# A two-helix minibinder against a YjeF domain protein, swap by swap

Our starting design was a minibinder of 64 residues that laid two helices against a mostly helical surface. That surface belonged to a YjeF C-terminal domain-containing protein from Verrucomicrobiota. Every structure and binding outcome here came from computation, and none was measured.

The starting binder: MDLENMTKEELIELMREKAREYERIEDNAPDDDEDAEEALREVFEFILEIIAEYFKKLQEERQQ

The target, possibly one domain of the full protein: MLRRCKGKRLLTPHPGEMKRLFRDEQQSRGKTATKFCDRFPVTLLLKGSRTIIAERGRLLSYNTTGSPGMATGGMGDVLTGVCAALLGQGLSPYDAARVGAWLCGRAAEIAIFNGNQSERSLLPRDVLHHLGDAFKEL

The predicted pose of the binder on its target:
């Protein structure tokens, strides 16, 4: 459910995990993320059709990269791992979440557009294969 | 292998090599094979180390 990096407060729940943490089912995902971060001093990466990065005092950031094909088992672990690596390099939780989500989403797009994958065949290993390509675009 | 001494281009190529290794282990492993699961975790963690070093080099370049 919640993924935390030691000494840093970045949470990366799935939508289902988010519902168990925070019962706000009547609001948009953006409003839910804002309310969560108003109560808890954390950076939230809310996974979904478009990933939202939220933190008290910051504008909501909507990730612009990715594919519906990323909704598969194990993809969240790739995303969490990438974000953790960026935190370890000294990025703030907010920036680590934004950059990590962008990189994973871009790698997925490259795998589909320039690779041999479709949205229906995309696997976490395809994202791993194209992370370097995504990095080159930064 | 000393990642700190590798160029960004070498790190990208190493990342691709490790992603292929990950794929090979996944494709060839028996179901519920604990040794294969450990190997996959080790390769994944190494990929994360490569990512960290690559990003470190990017940050150093942008500070110049």
């Amino acid at each position: 459910m919640l993924r935390r990096c030691k000494g840093k407060r970045l949470l990366t729940p799935h939508p289902g995990e988010m519902k168990r943490l925070f019962r706000d089912e009547q609001q948009s995902r953006g409003k839910t993320a804002t309310k969560f971060c108003d109560r808890f001093p954390v950076t939230l990466l809310l996974k979904g059709s478009r990933t939202i990065i939220a933190e008290r005092g910051r504008l909501l950031s909507y990730n612009t990269t990715g594919s519906p094909g990323m909704a598969t088992g194990g993809m969240g672990d790739v995303l969490t791992g990438v974000c953790a690596a960026l935190l370890g390099q000294g990025l703030s939780p907010y920036d680590a979440a934004r950059v990590g989500a962008w990189l994973c989403g871009r790698a997925a797009e490259i795998a589909i557009f320039n690779g041999n994958q479709s949205e229906r065949s995309l696997l976490p290993r395809d994202v791993l294969h194209h992370l370097g390509d995504a990095f080159k675009e930064l | 292998m000393d990642l700190e001494n590798m160029t960004k281009e070498e790190l990208i190529e190493l990342m691709r090599e490790k992603a292929r290794e990950y794929e090979r282990i996944e494709d060839n492993a028996p179901d519920d094979d604990e040794d294969a699961e450990e190997a996959l975790r080790e390769v994944f963690e190494f990929i994360l180390e490569i990512i960290a070093e690559y990003f470190k080099k990017l940050q150093e370049e942008r500070q110049q």

Let's walk along the binder. On helix 1, Ile12, Met15, Ala19, Arg20 and Tyr22 rested on the target's stretch from Leu128 to Lys136. The binder's Arg16 formed a salt bridge with target Asp133, while its Glu23, Glu26 and Asp27 all paired with target Arg125.

Helix 2 offered a largely hydrophobic face, running from Phe44, on target Val78 and Leu128, through Phe55 to Leu58, on target Leu138. Each candidate was made from the best design so far, which we'll call the baseline, and compared with it.

## A52Y

We begin on helix 2, where Ala52 became tyrosine and predicted affinity fell. The alanine had sat against target Gln89, and with tyrosine the binder could no longer be placed reliably. A phenol ring may simply have been too large for a space that suited a methyl group.

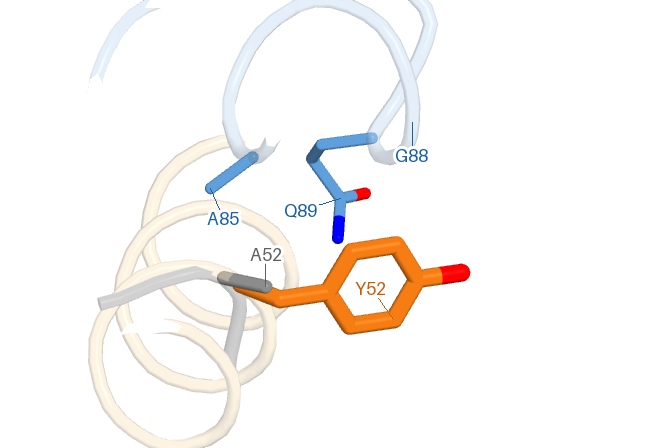
A52Y, with the old side chain in gray, the new one in orange, and target Ala85, Gly88 and Gln89 in blue. Dashes in these pictures mark polar contacts in a single prediction; the description keeps to bonds found in a majority of the models.

## R16N and I51L

Predicted affinity also fell when R16N was paired with I51L. Binder Arg16 had bridged to target Asp133, despite the like charge of target Lys136 nearby, and binder Ile51 had leaned on target Phe135. No dependable complex emerged. Losing the charge or moving the hydrophobic branch could each have mattered, and we can't separate them.

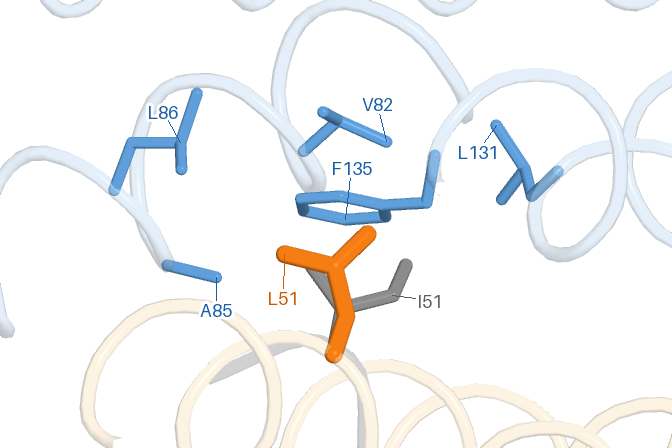
I51L among target Val82, Ala85, Leu86, Leu131 and Phe135.

## E23D and Q59H

The next candidate combined E23D and Q59H, and its predicted affinity dropped. Binder Glu23 had both lain against target Arg125 and paired with its charge, whereas binder Gln59 only grazed target Gln89 and Leu91. Aspartate's shorter reach is a plausible cause, but the new arrangement was uncertain and neither swap was tested alone.

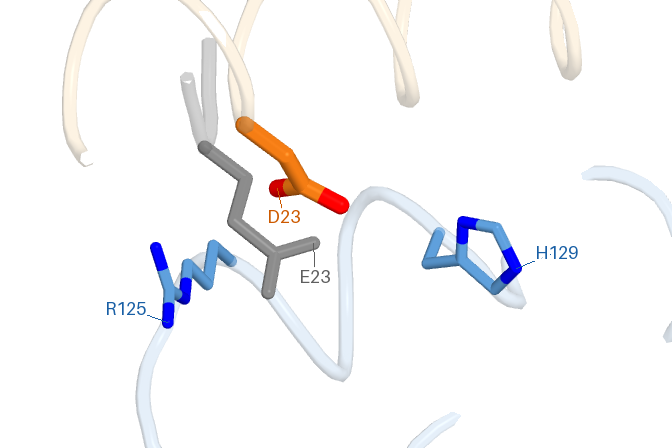
E23D beside target Arg125 and His129.

## I12H and F44R

With I12H on helix 1 and F44R on helix 2, predicted affinity went down. Binder Ile12 had covered target Gly132 and Lys136, and binder Phe44 had covered target Val78 and Leu128. The candidate found no clear position, perhaps because two hydrophobic contacts had been handed to side chains that are costlier to remove from water.

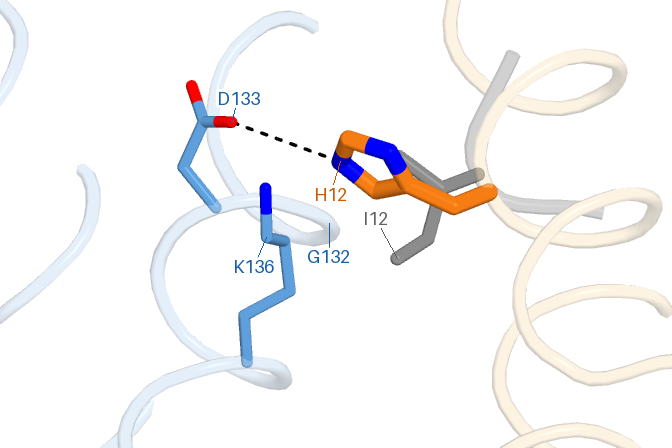
I12H near target Gly132, Asp133 and Lys136.

## R62M

Near the binder's C-terminus, R62M left predicted affinity about where it was. The arginine had donated a hydrogen bond to the backbone of target Leu138, while methionine made no lasting contact. That suggests the bond was worth little, as often happens at an interface's edge, where water competes. The baseline kept its arginine.

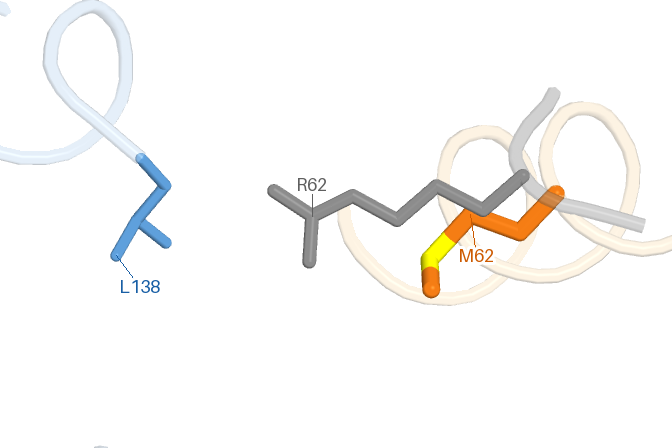
R62M next to target Leu138.

## R16W

Putting tryptophan in place of binder Arg16 sent predicted affinity down sharply. The swap removed a possible repulsion from target Lys136, but also the charge that had paired with target Asp133. There was no trustworthy structure to inspect, so we can only suspect that a bulky, rigid ring fitted poorly where a flexible chain had been.

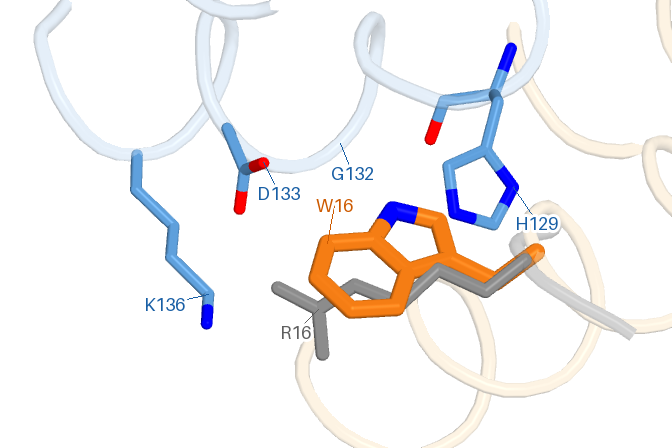
R16W with target His129, Gly132, Asp133 and Lys136.

## E26W and K56A

Together, E26W and K56A produced a large fall in predicted affinity. Binder Glu26 had been one of the acids around target Arg125, and binder Lys56 had merely brushed target Gln89. The lost salt bridge looks the likelier cause, although the swaps came together and the binder's placement was unresolved.

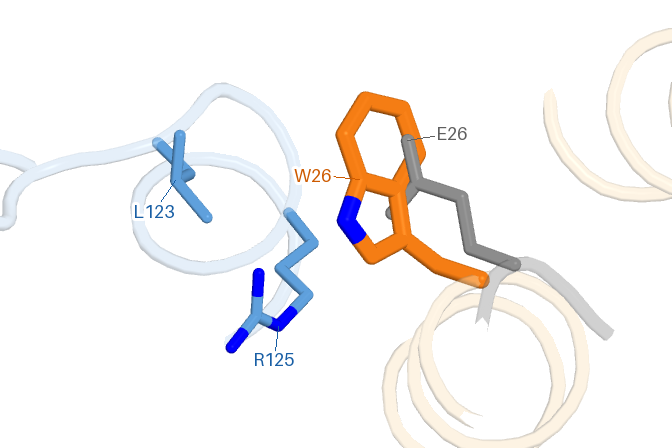
E26W beside target Leu123 and Arg125.

## I12D and D27E

Then came I12D with D27E, and predicted affinity fell steeply. The first put an acid where binder Ile12 had rested on target Gly132 and Lys136, near the negative charge of target Asp133. The second lengthened a salt-bridge partner of target Arg125. Either might have upset the fit, and no convincing complex was available to tell us which.

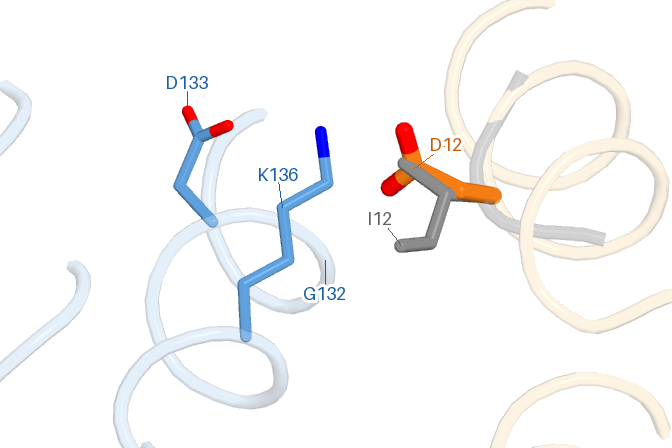
I12D facing target Gly132, Asp133 and Lys136.

## I12Q

On its own, I12Q lowered predicted affinity. Glutamine is neutral but polar, and with it the binder had no well-defined seat. This candidate isolated position 12, and it suggests that target Gly132 and the carbon chain of target Lys136 preferred a hydrophobic cover. The earlier histidine and aspartate candidates fit that reading.

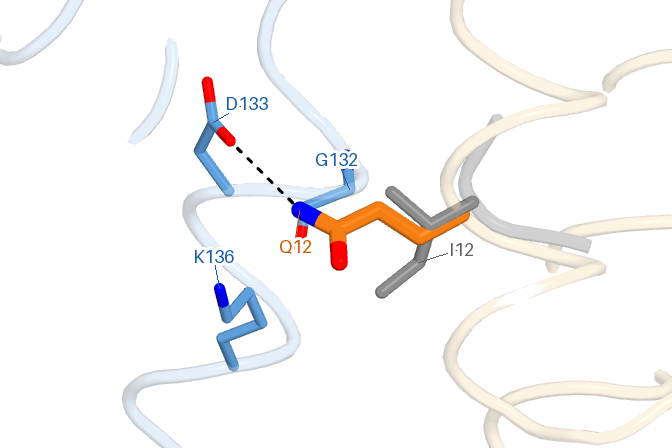
I12Q alongside target Gly132, Asp133 and Lys136.

## E26K

Reversing a charge with E26K cut predicted affinity heavily. Binder Glu26 had formed a salt bridge with target Arg125, so lysine presumably turned attraction into repulsion, though its position could not be established. The binder's two neighboring acids were evidently not enough to compensate.

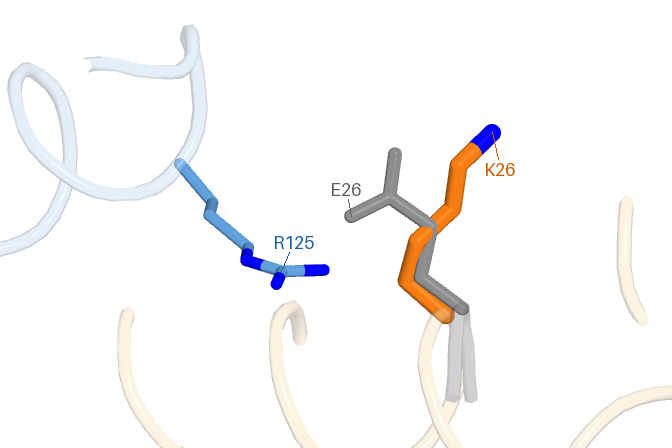
E26K next to target Arg125.

## R20V

When binder Arg20 became valine, predicted affinity rose sharply. The arginine had pressed against target His129, and valine scarcely reached it, so the contacts alone don't explain the gain. Perhaps removing a long, positively charged side chain let its neighbors settle more comfortably. This candidate became the baseline.

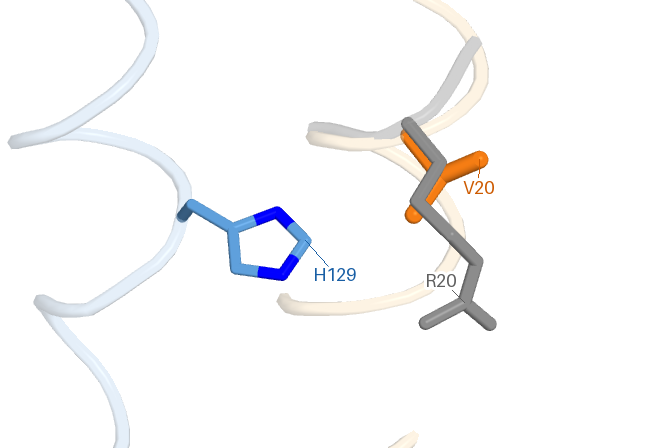
R20V beside target His129.

## L58N

On that new baseline, L58N brought a steep drop in predicted affinity. Binder Leu58 had met Leu138, in a loop of the target, and with asparagine the binding geometry became uncertain. A small polar amide was probably a poor substitute in a contact between two hydrocarbon side chains.

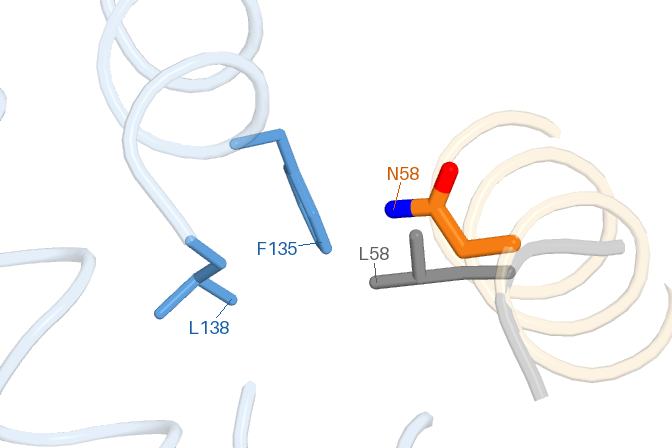
L58N near target Phe135 and Leu138.

## F55W

Predicted affinity climbed a long way with F55W. In the baseline, binder Phe55 had touched target Leu86 and Leu91. Tryptophan kept both and added target Gln89 and Val99, so its larger ring appeared to fill this mostly hydrophobic patch more completely. Over on helix 1, binder Glu23 also regained a salt bridge with target Arg125. The swap was carried forward alongside R20V.

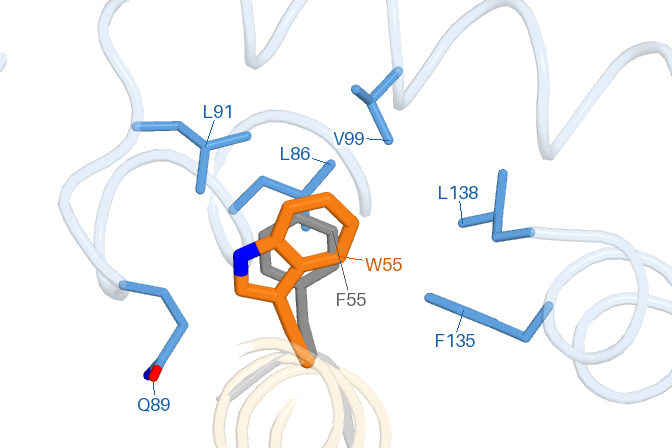
F55W among target Leu86, Gln89, Leu91, Val99, Phe135 and Leu138.

## K56R

Next door, K56R made no appreciable difference to predicted affinity. Lysine and arginine both just skimmed target Gln89, so one positive side chain replaced another at a position with little apparent role in the interface. The baseline stayed as it was.

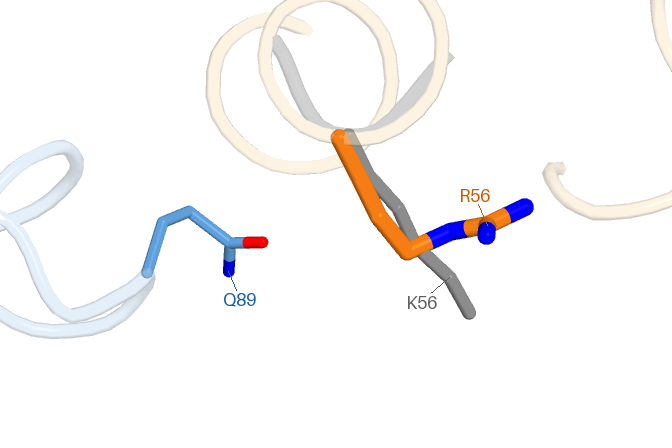
K56R beside target Gln89.

## F44L

Trimming binder Phe44 to leucine caused a large loss of predicted affinity. The ring had packed against target Val78 and Leu128, whereas leucine made only glancing contact with target Asp77 and Leu128. Elsewhere, binder Arg16 came close to the like charge of target Lys136. Being hydrophobic was apparently not sufficient here, since the side chain also had to span the gap.

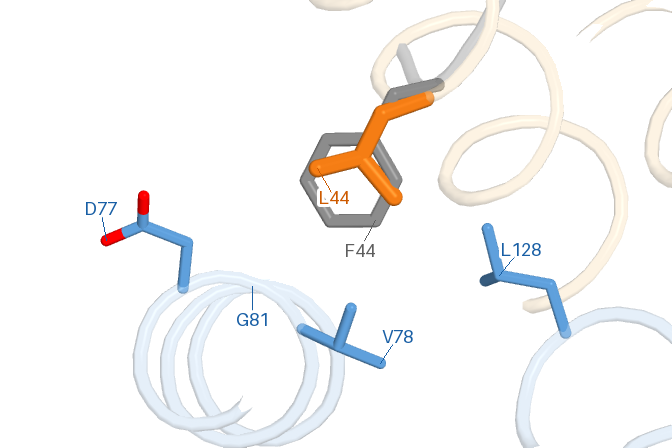
F44L with target Asp77, Val78, Gly81 and Leu128.

## R16Y

With R16Y, predicted affinity held roughly level. Binder Arg16 had made a hydrogen bond to target His129 and a salt bridge to target Asp133. Tyrosine lay against that histidine instead, and the bridge from binder Glu23 to target Arg125 also disappeared. The new packing may have offset those losses, which warns us against blaming the earlier tryptophan result on charge alone. Arginine remained in the baseline.

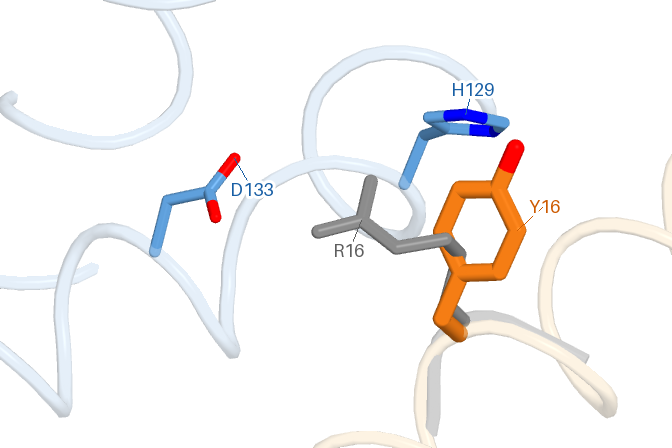
R16Y near target His129 and Asp133.

## F44W

Enlarging binder Phe44 to tryptophan drove predicted affinity far down. The new ring still contacted target Val78 and Leu128, and even added target Gly81. But binder Tyr22 lost its packing against target Arg125, and binder Leu48 lost target Val82. The extra bulk may have wedged both helices out of their best fit. Taken with leucine, this points to a site sized for phenylalanine.

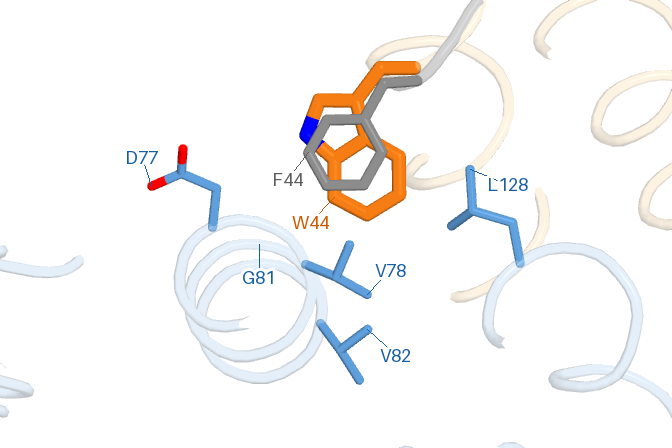
F44W among target Asp77, Val78, Gly81, Val82 and Leu128.

## A52G and Y54T

Two swaps on helix 2, A52G and Y54T, together raised predicted affinity. Binder Ala52 had rested on target Gln89, while glycine only brushed target Ala85 and Gln89. Threonine kept tyrosine's contact with target Phe135. Nearby, binder Ile51 gained target Val82 and binder Trp55 gained target Phe135, although binder Glu23 lost its salt bridge to target Arg125.

Smaller side chains may have let the helix nestle closer, despite glycine's usual cost to helix stability. We can't credit either swap alone, and both entered the baseline.

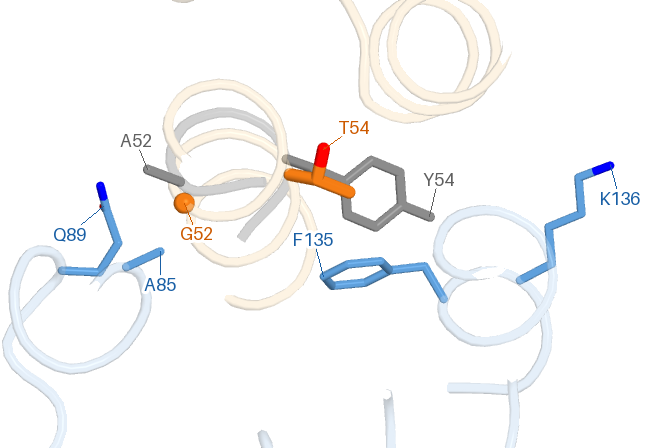
A52G and Y54T with target Ala85, Gln89, Phe135 and Lys136.

## L48Q

Predicted affinity was essentially unchanged by L48Q. Binder Leu48 had covered target Gly81 and Val82, and glutamine kept only the glycine. Around it, binder Phe44 picked up target Asp77 and Gly81, binder Ile51 traded target Val82 for Ala85, and binder Glu23 lost a hydrogen bond to target His129. Gains and losses seem to have balanced, and the swap was not kept.

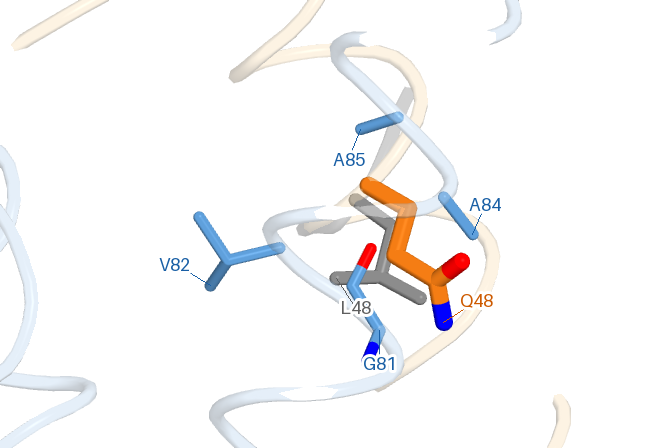
L48Q near target Gly81, Val82, Ala84 and Ala85.

## R20V, A52G, Y54T and F55W together

The best design overall carried these four swaps. Its predicted affinity was far above that of the starting design, and its interface was modelled with confidence.

The final sequence: MDLENMTKEELIELMREKAVEYERIEDNAPDDDEDAEEALREVFEFILEIIGETWKKLQEERQQ

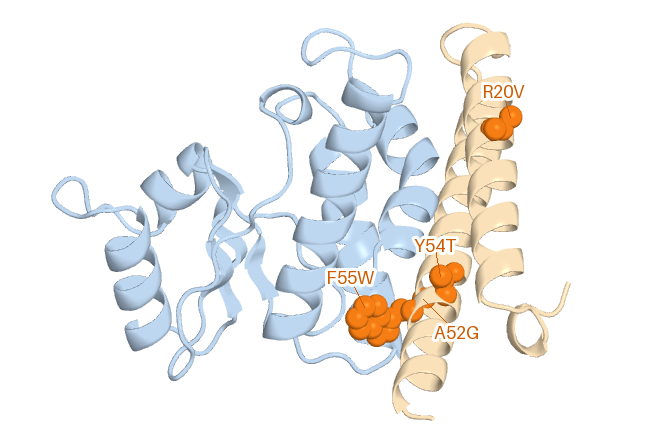
The whole final complex, with the target in pale blue, the binder in pale orange, and the side chains changed from the start as orange spheres.

So what did this target want from a binder? Along helix 1, the predictions favored a hydrophobic side chain at position 12, over target Gly132 and Lys136. The binder's Met15, Ala19 and Tyr22 continued that strip, though they were never varied. The predictions also favored acids facing target Arg125, most clearly binder Glu26. Binder position 16 accepted arginine or tyrosine beside target His129, and position 20 did much better with valine than with arginine.

Along helix 2, they favored hydrophobic side chains matched to each site: phenylalanine at 44 against target Val78 and Leu128, tryptophan at 55 against target Leu86, Leu91, Val99 and Phe135, and leucine at 58 against target Leu138. Small residues at binder positions 52 and 54 helped as a pair, while 48, 56 and 62 each tolerated a substitution.

The changes to avoid in the binder, on these predictions, were polar residues at 12 or 58, a positive charge at 26, tryptophan at 16, a bulky ring at 52, and either shrinking or enlarging the phenylalanine at 44.